Mutating a nanobody against a Roizmanbacteria plasmid stabilization protein

Target, a plasmid stabilization protein from Candidatus Roizmanbacteria (possibly one domain of it): MNYKLFYHPRSLKFLSKIERKTFLDLVEKIDNLIIIPWKIKQEIKKLPTAKNSYRLRVGKIRVVFEINHQNKIIYILDIDYRGNIY

Starting binder, a 126-residue nanobody: QVQLQESGGGLVQAGGSLTLSCAVSGLSDSNGSVGWFRQAPGKEREFVAAIQLSFPFPYYTDSVKGRFTISRDNAKNTVFLQMNSLKPEDTAVYYCAASESFRLSSLVNREDYDYWGQGTQVTVSS

The two are predicted to dock like this:
């Protein structure tokens, strides 16, 4: 029972600007978020700011996402470099 | 069922432009992507460009960035590949393909595309 991914436009804008090697590595790790429980749980931190909000670390990149368990949606809210995002 | 039909191929001089069209029927916008792949004689079919339809996101292989533009006509369910600054090495049969996957990691991988058109020849002369 897999979740679906949805991307905020600002996350898509970030993805459009990064190098291909970084893009492919990043989107593979984001796609793996739909497989729960996460094998890389140590790279994921729960955020205090909102219900079911999390941060995924991929090298110097941070991915903020929200989970809606009722609708089985993972929403990718923001992607940026460490220091610009949670 | 998902059906794909390419058009717009032909012969063009180096430096020229050509627009390919892919008429798409039966694909769901919420889960679907459309890609262009190409195959030169003696080579494997390789990724060129794709667009994720459900949260529109175009993506390109490095050799075509800045020269090719993938887009969609929402009213007609048609995906276009505008090819500018064409080079002889762009010569190939171009295939339109579709996937029902929403995963961005699937955009470049030909094994994740389940539906294929018949192909259209693009020939770029010196």
């Amino acid at each position: 029972m897999n979740y679906k991914l949805f991307y905020h436009p600002r996350s898509l804008k970030f993805l459009s600007k990064i190098e291909r090697k970084t893009f492919l590595d990043l989107v593979e790790k984001i796609d793996n978020l739909i497989i729960i429980p996460w094998k890389i749980k140590q790279e994921i931190k729960k955020l205090p700011t909102a219900k079911n909000s999390y941060r995924l670390r991929v090298g110097k990149i941070r991915v903020v996402f929200e989970i809606n368990h009722q609708n089985k949606i993972i929403y990718i809210l923001d992607i940026d470099y460490r220091g610009n995002i949670y | 069922q998902v059906q794909l039909q390419e058009s717009g191929g032909g012969l063009v001089q180096a430096g020229g432009s050509l627009t390919l069209s892919c008429a798409v029927s039966g694909l769901s916008d919420s889960n679907g992507s459309v890609g262009w792949f190409r195959q030169a004689p003696g080579k494997e079919r390789e990724f060129v460009a794709a667009i994720q339809l459900s949260f529109p996101f175009p993506y390109y292989t490095d050799s075509v960035k800045g020269r090719f533009t993938i887009s969609r006509d929402n009213a007609k369910n048609t995906v276009f590949l505008q090819m500018n600054s064409l080079k002889p090495e762009d010569t190939a049969v171009y295939y339109c393909a579709a996937s029902e996957s929403f995963r961005l990691s699937s955009l470049v991988n030909r094994e994740d595309y389940d539906y294929w058109g018949q192909g259209t020849q693009v020939t770029v002369s010196s």

The site combines a target strand, Lys4 to Tyr7, with a helical surface that includes Leu12, Leu15, Ser16, Arg20, Phe23, Leu24, Val27 and Asp31. The nanobody, numbered sequentially rather than by an antibody scheme, meets it mainly through its CDR2 and CDR3 loops, with framework residues Thr61 and Asp62 against the target's Arg20. Every structure and change in binding here comes from computation, not measurement. The starting binder is the first running best.

1. Arg103 to Lys and Leu104 to Gly, both in CDR3, send computed binding far down. In the starting binder, Arg103 rests against the target's Asp31, and Leu104 against its Tyr7 and Val27. The mutant has no reliable placement. Lysine keeps the charge while glycine removes a whole hydrophobic side chain, so position 104 is the likelier cause, though the two are not separated.

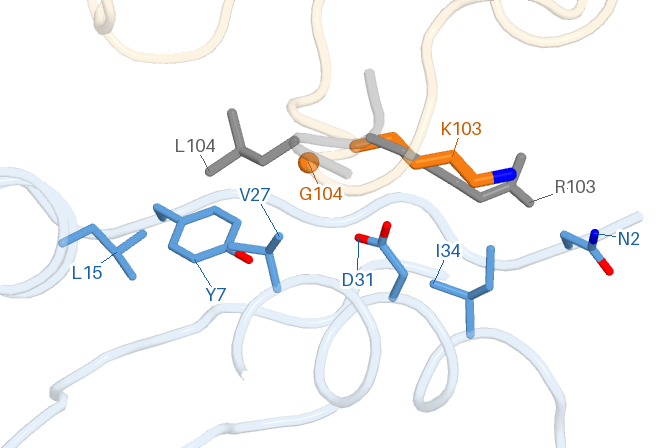
Arg103 to Lys and Leu104 to Gly near target Tyr7, Val27 and Asp31, with old side chains gray, new ones orange and target residues blue. Throughout, dashed lines are the polar contacts of just the one model drawn; only those that persist from model to model count as bonds in the text.

2. With Arg103 to His and Ser105 to Asn, the nanobody is predicted to bind much worse. Ser105 lies against the target's Val27 and hydrogen bonds to its Asp31 through both backbone and side chain. The longer asparagine may not fit that arrangement, but the model cannot place this mutant with confidence, and histidine may share the blame.

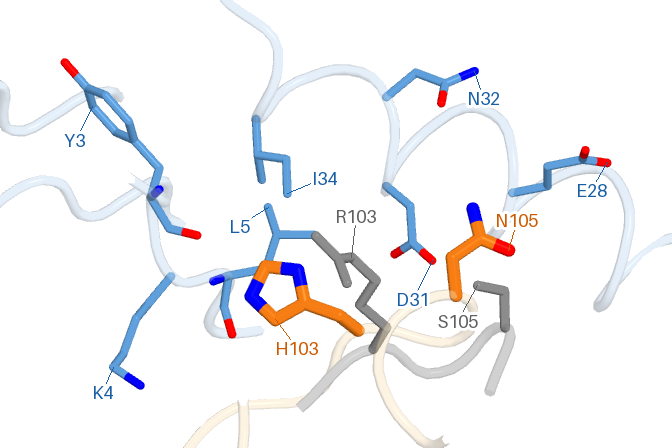
Arg103 to His and Ser105 to Asn near target Glu28, Asp31 and Ile34.

3. Phe57 to His and Tyr59 to Ile, in CDR2, bring a large fall in computed binding. Phe57 covers the target's Leu12, Leu15, Ser16 and Phe23, while Tyr59 meets its Arg20 and Phe23. No dependable complex emerges. A smaller polar ring and a branched aliphatic side chain plausibly cover this mostly hydrophobic patch less well.

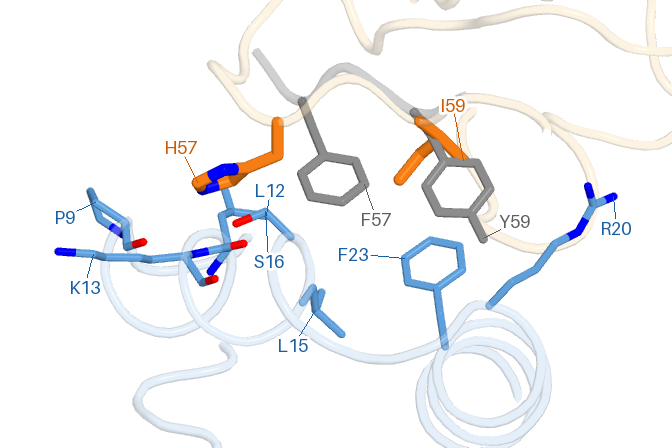
Phe57 to His and Tyr59 to Ile, laid onto the earlier pose, near target Leu12, Leu15, Arg20 and Phe23.

4. Asn109 to Lys, in CDR3, is predicted to bind worse. Neither side chain keeps a lasting contact with the target, yet the nanobody docks differently. The contacts do not explain the loss.

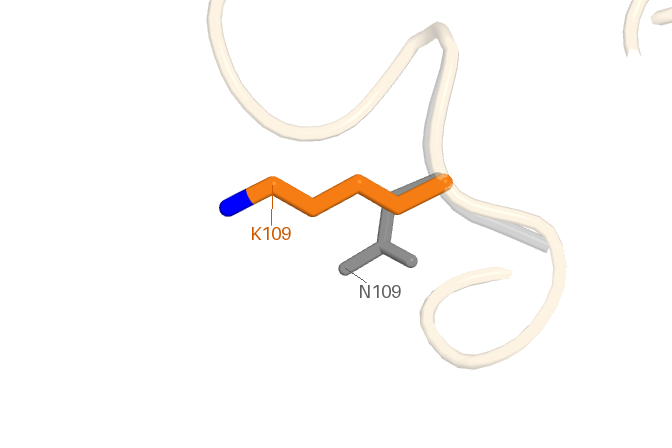
Asn109 to Lys, with the old binder laid onto the new pose and no target residue near enough to draw.

5. For Tyr59 to Gln with Phe102 to Leu, computed binding goes down. Gln59 gives up tyrosine's hold on the target's Arg20 and Phe23. In CDR3, Phe102 lies on target Lys4 and Leu5, whereas Leu102 touches Tyr7 and bonds backbone to backbone with Leu5. The nanobody shifts: its Asn31 gains target Phe6 and the Tyr7 backbone, its Phe55 trades Tyr7 for Leu15, and its Phe57 leaves Leu12 and Leu15. The new strand contacts apparently do not repay the losses on the helical surface.

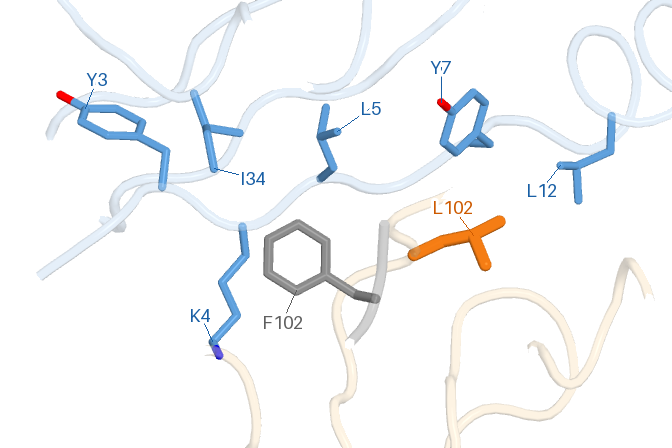
Phe102 to Leu beside target Lys4, Leu5 and Tyr7.

6. Phe55 to Ile, alone, lowers computed binding sharply. This CDR2 phenylalanine sits against the target's Tyr7 and Leu12, and with isoleucine the docking becomes uncertain. Both side chains are hydrophobic, so shape probably matters: isoleucine branches right next to the backbone and may strain the loop or fit the site poorly.

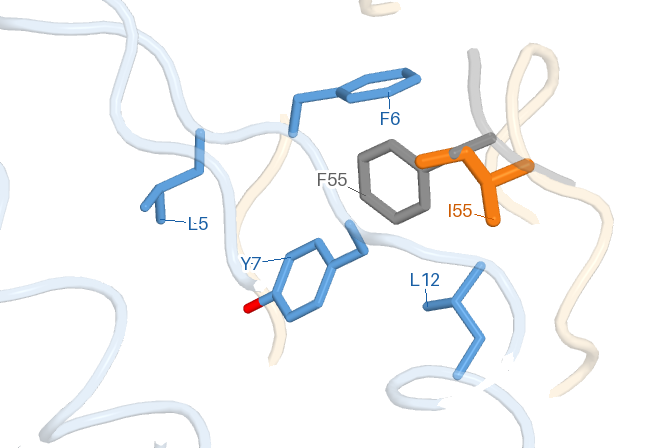
Phe55 to Ile, laid onto the earlier pose, near target Tyr7 and Leu12.

7. Asn31 to Ile in CDR1 and Arg103 to Ala leave predicted binding about level. The binder's Asn31 only grazes target Lys4, and isoleucine makes no lasting contact. Ala103 still touches the target's Asp31, which suggests that arginine's charge is dispensable. Elsewhere, binder Phe55, Phe57 and Asp62 lose target Leu12, Ser16 and Arg20, respectively. The running best stays.

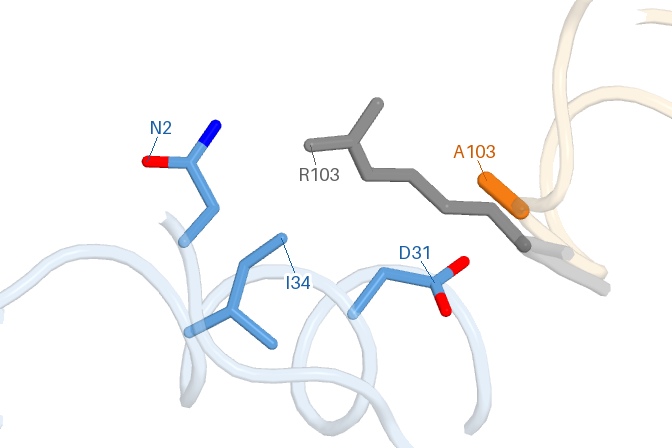
Arg103 to Ala near target Asp31 and Ile34.

8. Tyr59 to His with Ser105 to Asp is predicted to bind far worse. The nanobody takes a different pose, in which His59 has no stable contact. Asp105 keeps the backbone hydrogen bond to the target's Asp31, but loses serine's side-chain bond and its contact with Val27. It also puts one negative charge beside another, and that repulsion likely adds to the loss of tyrosine.

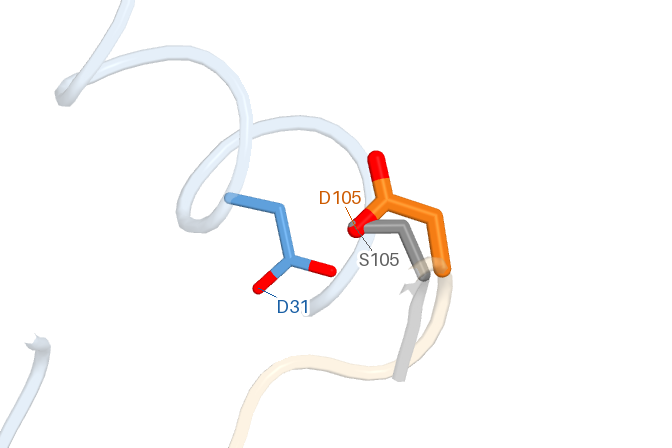
Ser105 to Asp beside target Asp31, with the old binder laid onto the new pose.

9. Leu104 to Val and Ser105 to Asp together drive computed binding steeply down. There is no trustworthy structure to inspect. Valine may be too short to reach both Tyr7 and Val27 on the target, and aspartate would again face the acidic Asp31; either could be enough.

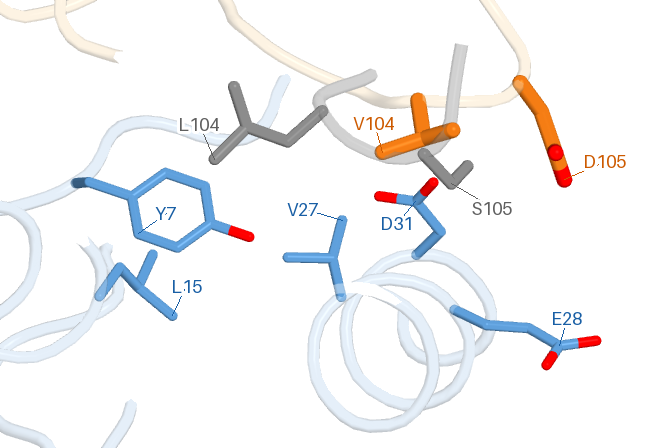
Leu104 to Val and Ser105 to Asp near target Tyr7, Val27 and Asp31.

10. Pairing Tyr59 to Ile with Phe102 to Val gives much weaker predicted binding. The mutations remove the rings that lie on the target's Arg20 and Phe23 and on its Lys4 and Leu5, and the model finds no convincing placement. Less coverage in both places is a plausible cause.

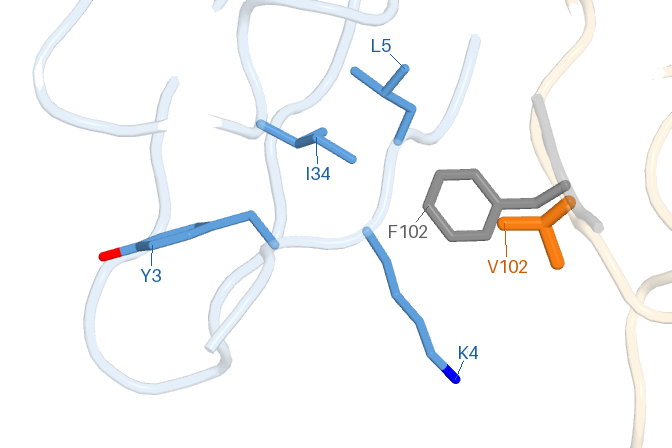
Phe102 to Val, laid onto the earlier pose, near target Lys4 and Leu5.

11. After Tyr59 to His and Leu104 to Pro, computed binding drops a long way. The complex is again unresolved. Proline lacks leucine's reach toward target Tyr7 and Val27, and could bend the backbone that presents Ser105 to Asp31. Every mutant lacking Tyr59 has fared worse, but always with a second mutation, so tyrosine's own share is unknown.

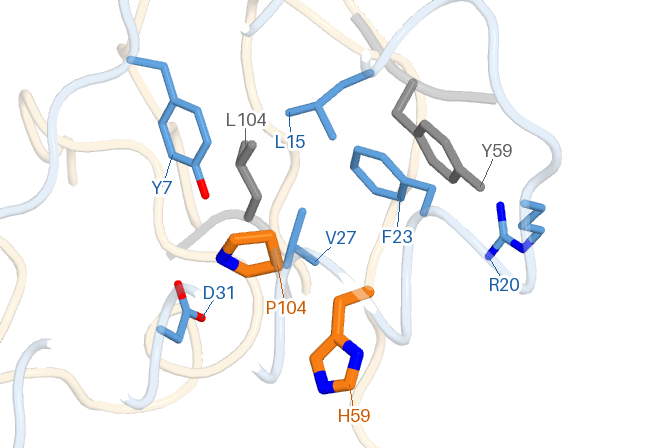
Tyr59 to His and Leu104 to Pro near target Tyr7, Arg20, Phe23 and Val27.

12. Arg103 to Leu, alone, makes computed binding go up. Leucine rests against the target's Asp31 as arginine does, and the gain comes despite binder Asp62 losing target Arg20. As with alanine, no positive charge is needed. A nonpolar side chain may suit the nearby target Leu5 and Ile34, although no new contact confirms this. This mutant becomes the running best.

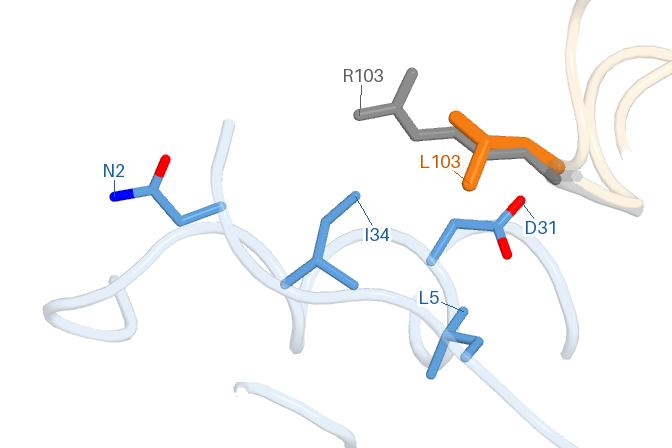
Arg103 to Leu near target Leu5, Asp31 and Ile34.

13. Phe102 to Gln with Asp114 to Asn, both in CDR3, is predicted to bind better. In the running best, Phe102 only leans on the target's Lys4. Glutamine keeps that contact and hydrogen bonds to the backbone of target Tyr3 and Leu5, as its amide is well suited to do along an exposed strand edge. Position 114 makes no lasting contact before or after. Gln102 is thus the likelier source of the gain, though it is not tested alone. Both mutations are carried forward.

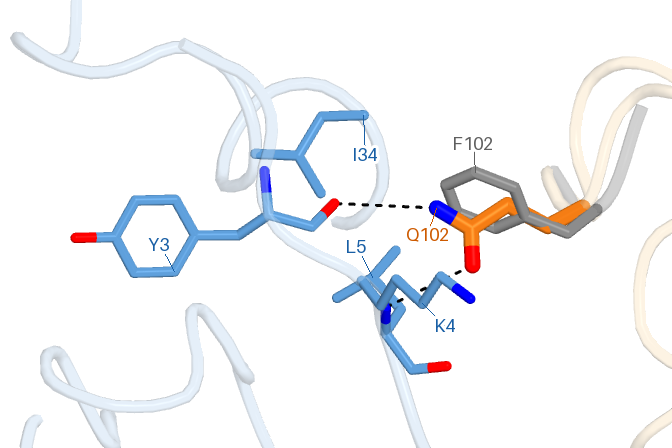
Phe102 to Gln beside target Tyr3, Lys4 and Leu5.

14. Ser105 to Ala cuts computed binding heavily. The backbone hydrogen bond to the target's Asp31 survives, but the side-chain bond and the contact with Val27 disappear. Alanine differs from serine only by the hydroxyl, so this mutant points directly to that group. It also fits the poor results of the mutants carrying Asn105 or Asp105.

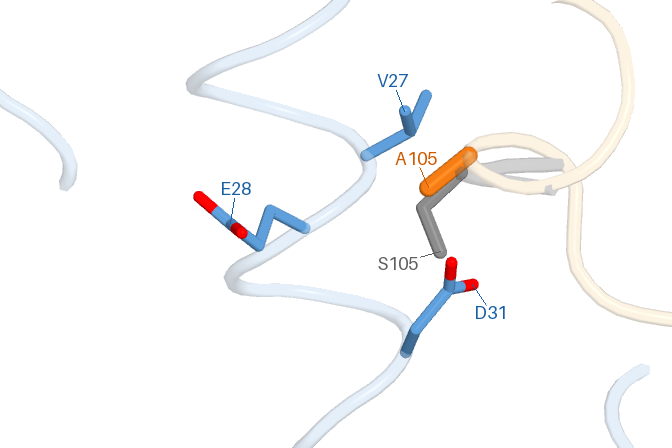
Ser105 to Ala near target Val27, Glu28 and Asp31.

15. With Phe55 to Pro and Phe57 to Tyr, predicted binding is much worse. Pro55 keeps the target's Leu12 but loses Tyr7, and Tyr57 keeps Leu12, Leu15 and Phe23 but loses Ser16. Binder Tyr59 regains a contact with target Arg20 that had lapsed, without making up the difference. Uncovering Tyr7, constraining the loop and adding a hydroxyl to a hydrophobic patch may each cost something.

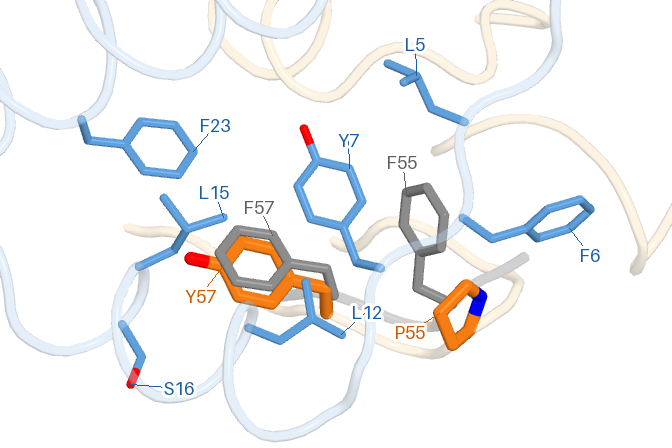
Phe55 to Pro and Phe57 to Tyr near target Tyr7, Leu12, Leu15, Ser16 and Phe23.

16. Ser54 to Arg and Phe55 to Leu, in CDR2, raise computed binding. Ser54 has no stable contact, whereas arginine lies along the target's Lys4 and Phe6 and hydrogen bonds to the Leu5 backbone. These additions seem to outweigh having its positive charge near Lys4. Leu55 keeps both Tyr7 and Leu12, so a ring is not required here; unlike isoleucine, leucine branches farther from the backbone. Neither mutation can be credited alone, and both enter the running best.

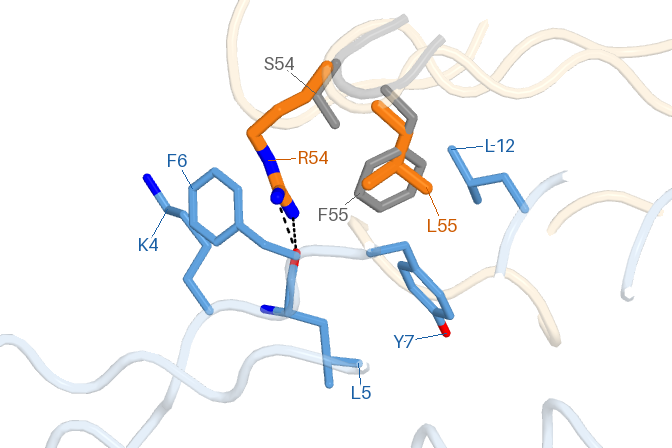
Ser54 to Arg and Phe55 to Leu beside target Lys4, Leu5, Phe6, Tyr7 and Leu12.

17. Leu104 to Trp is predicted to bind far worse. Tryptophan keeps leucine's contacts with the target's Tyr7 and Val27, along with a backbone hydrogen bond to Asp31 now made at this position, and also reaches Leu12. However, binder Leu55 and Phe57 both lose Leu12, and Arg54 loses its bond to the Leu5 backbone. The bulky ring appears to crowd CDR2 out of place.

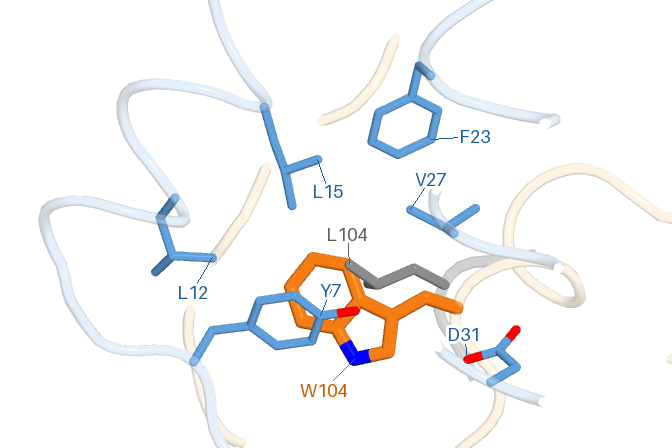
Leu104 to Trp near target Tyr7, Leu12 and Val27.

18. For Arg54 to His with Phe57 to Val, computed binding goes far down. The model gives no credible docking. Histidine probably cannot match arginine's reach along the target strand, and valine is small for the patch from Leu12 to Phe23, but their effects cannot be told apart.

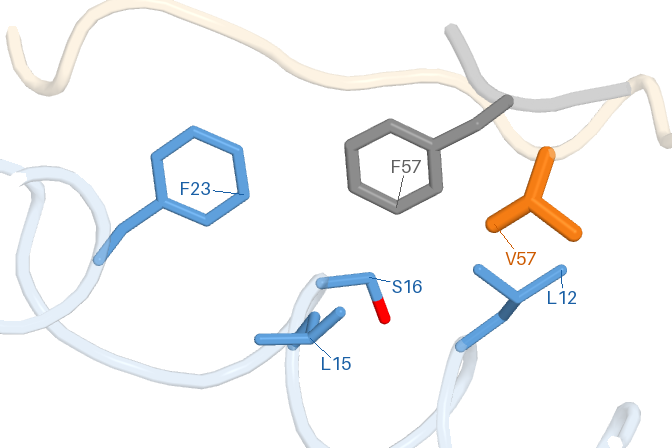
Phe57 to Val near target Leu12, Leu15, Ser16 and Phe23.

The best design overall is mutant 16, which carries Ser54 to Arg, Phe55 to Leu, Phe102 to Gln, Arg103 to Leu and Asp114 to Asn. It is predicted to bind far better than the starting nanobody, with a confidently modelled interface.

Final sequence: QVQLQESGGGLVQAGGSLTLSCAVSGLSDSNGSVGWFRQAPGKEREFVAAIQLRLPFPYYTDSVKGRFTISRDNAKNTVFLQMNSLKPEDTAVYYCAASESQLLSSLVNREDYNYWGQGTQVTVSS

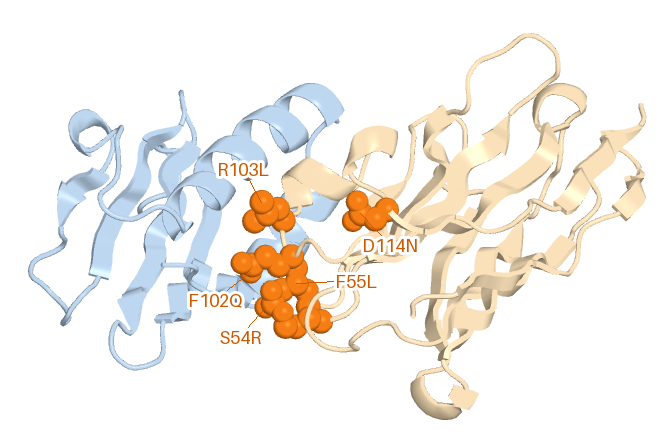
The whole final complex, with the target pale blue, the binder pale orange and side chains that differ from the start as orange spheres.

The predictions favor a well-fitted hydrophobic center with hydrogen bonds on either side. In the center, binder Leu55 and Leu104 share the target's Tyr7 and extend to Leu12 and Val27, respectively, while Phe57 covers Leu12, Leu15, Ser16 and Phe23. Binder Tyr59 on Phe23, Val108 on Leu24 and Thr61 bonded to Arg20 complete the helical contacts. Along the target strand, the predictions favor long polar side chains that reach its backbone, here Arg54 and Gln102, each introduced with a partner mutation. At the target's Asp31, they favor the small hydroxyl of Ser105, backbone hydrogen bonds from positions 104 and 105, and leucine over arginine at 103.

The clearest things to avoid, each tested alone, are isoleucine at binder position 55, tryptophan at 104, losing the hydroxyl at 105 and, less severely, lysine at 109. Paired mutations also argue against shrinking Leu104, placing an acid next to the target's Asp31, and replacing Phe57 or Tyr59.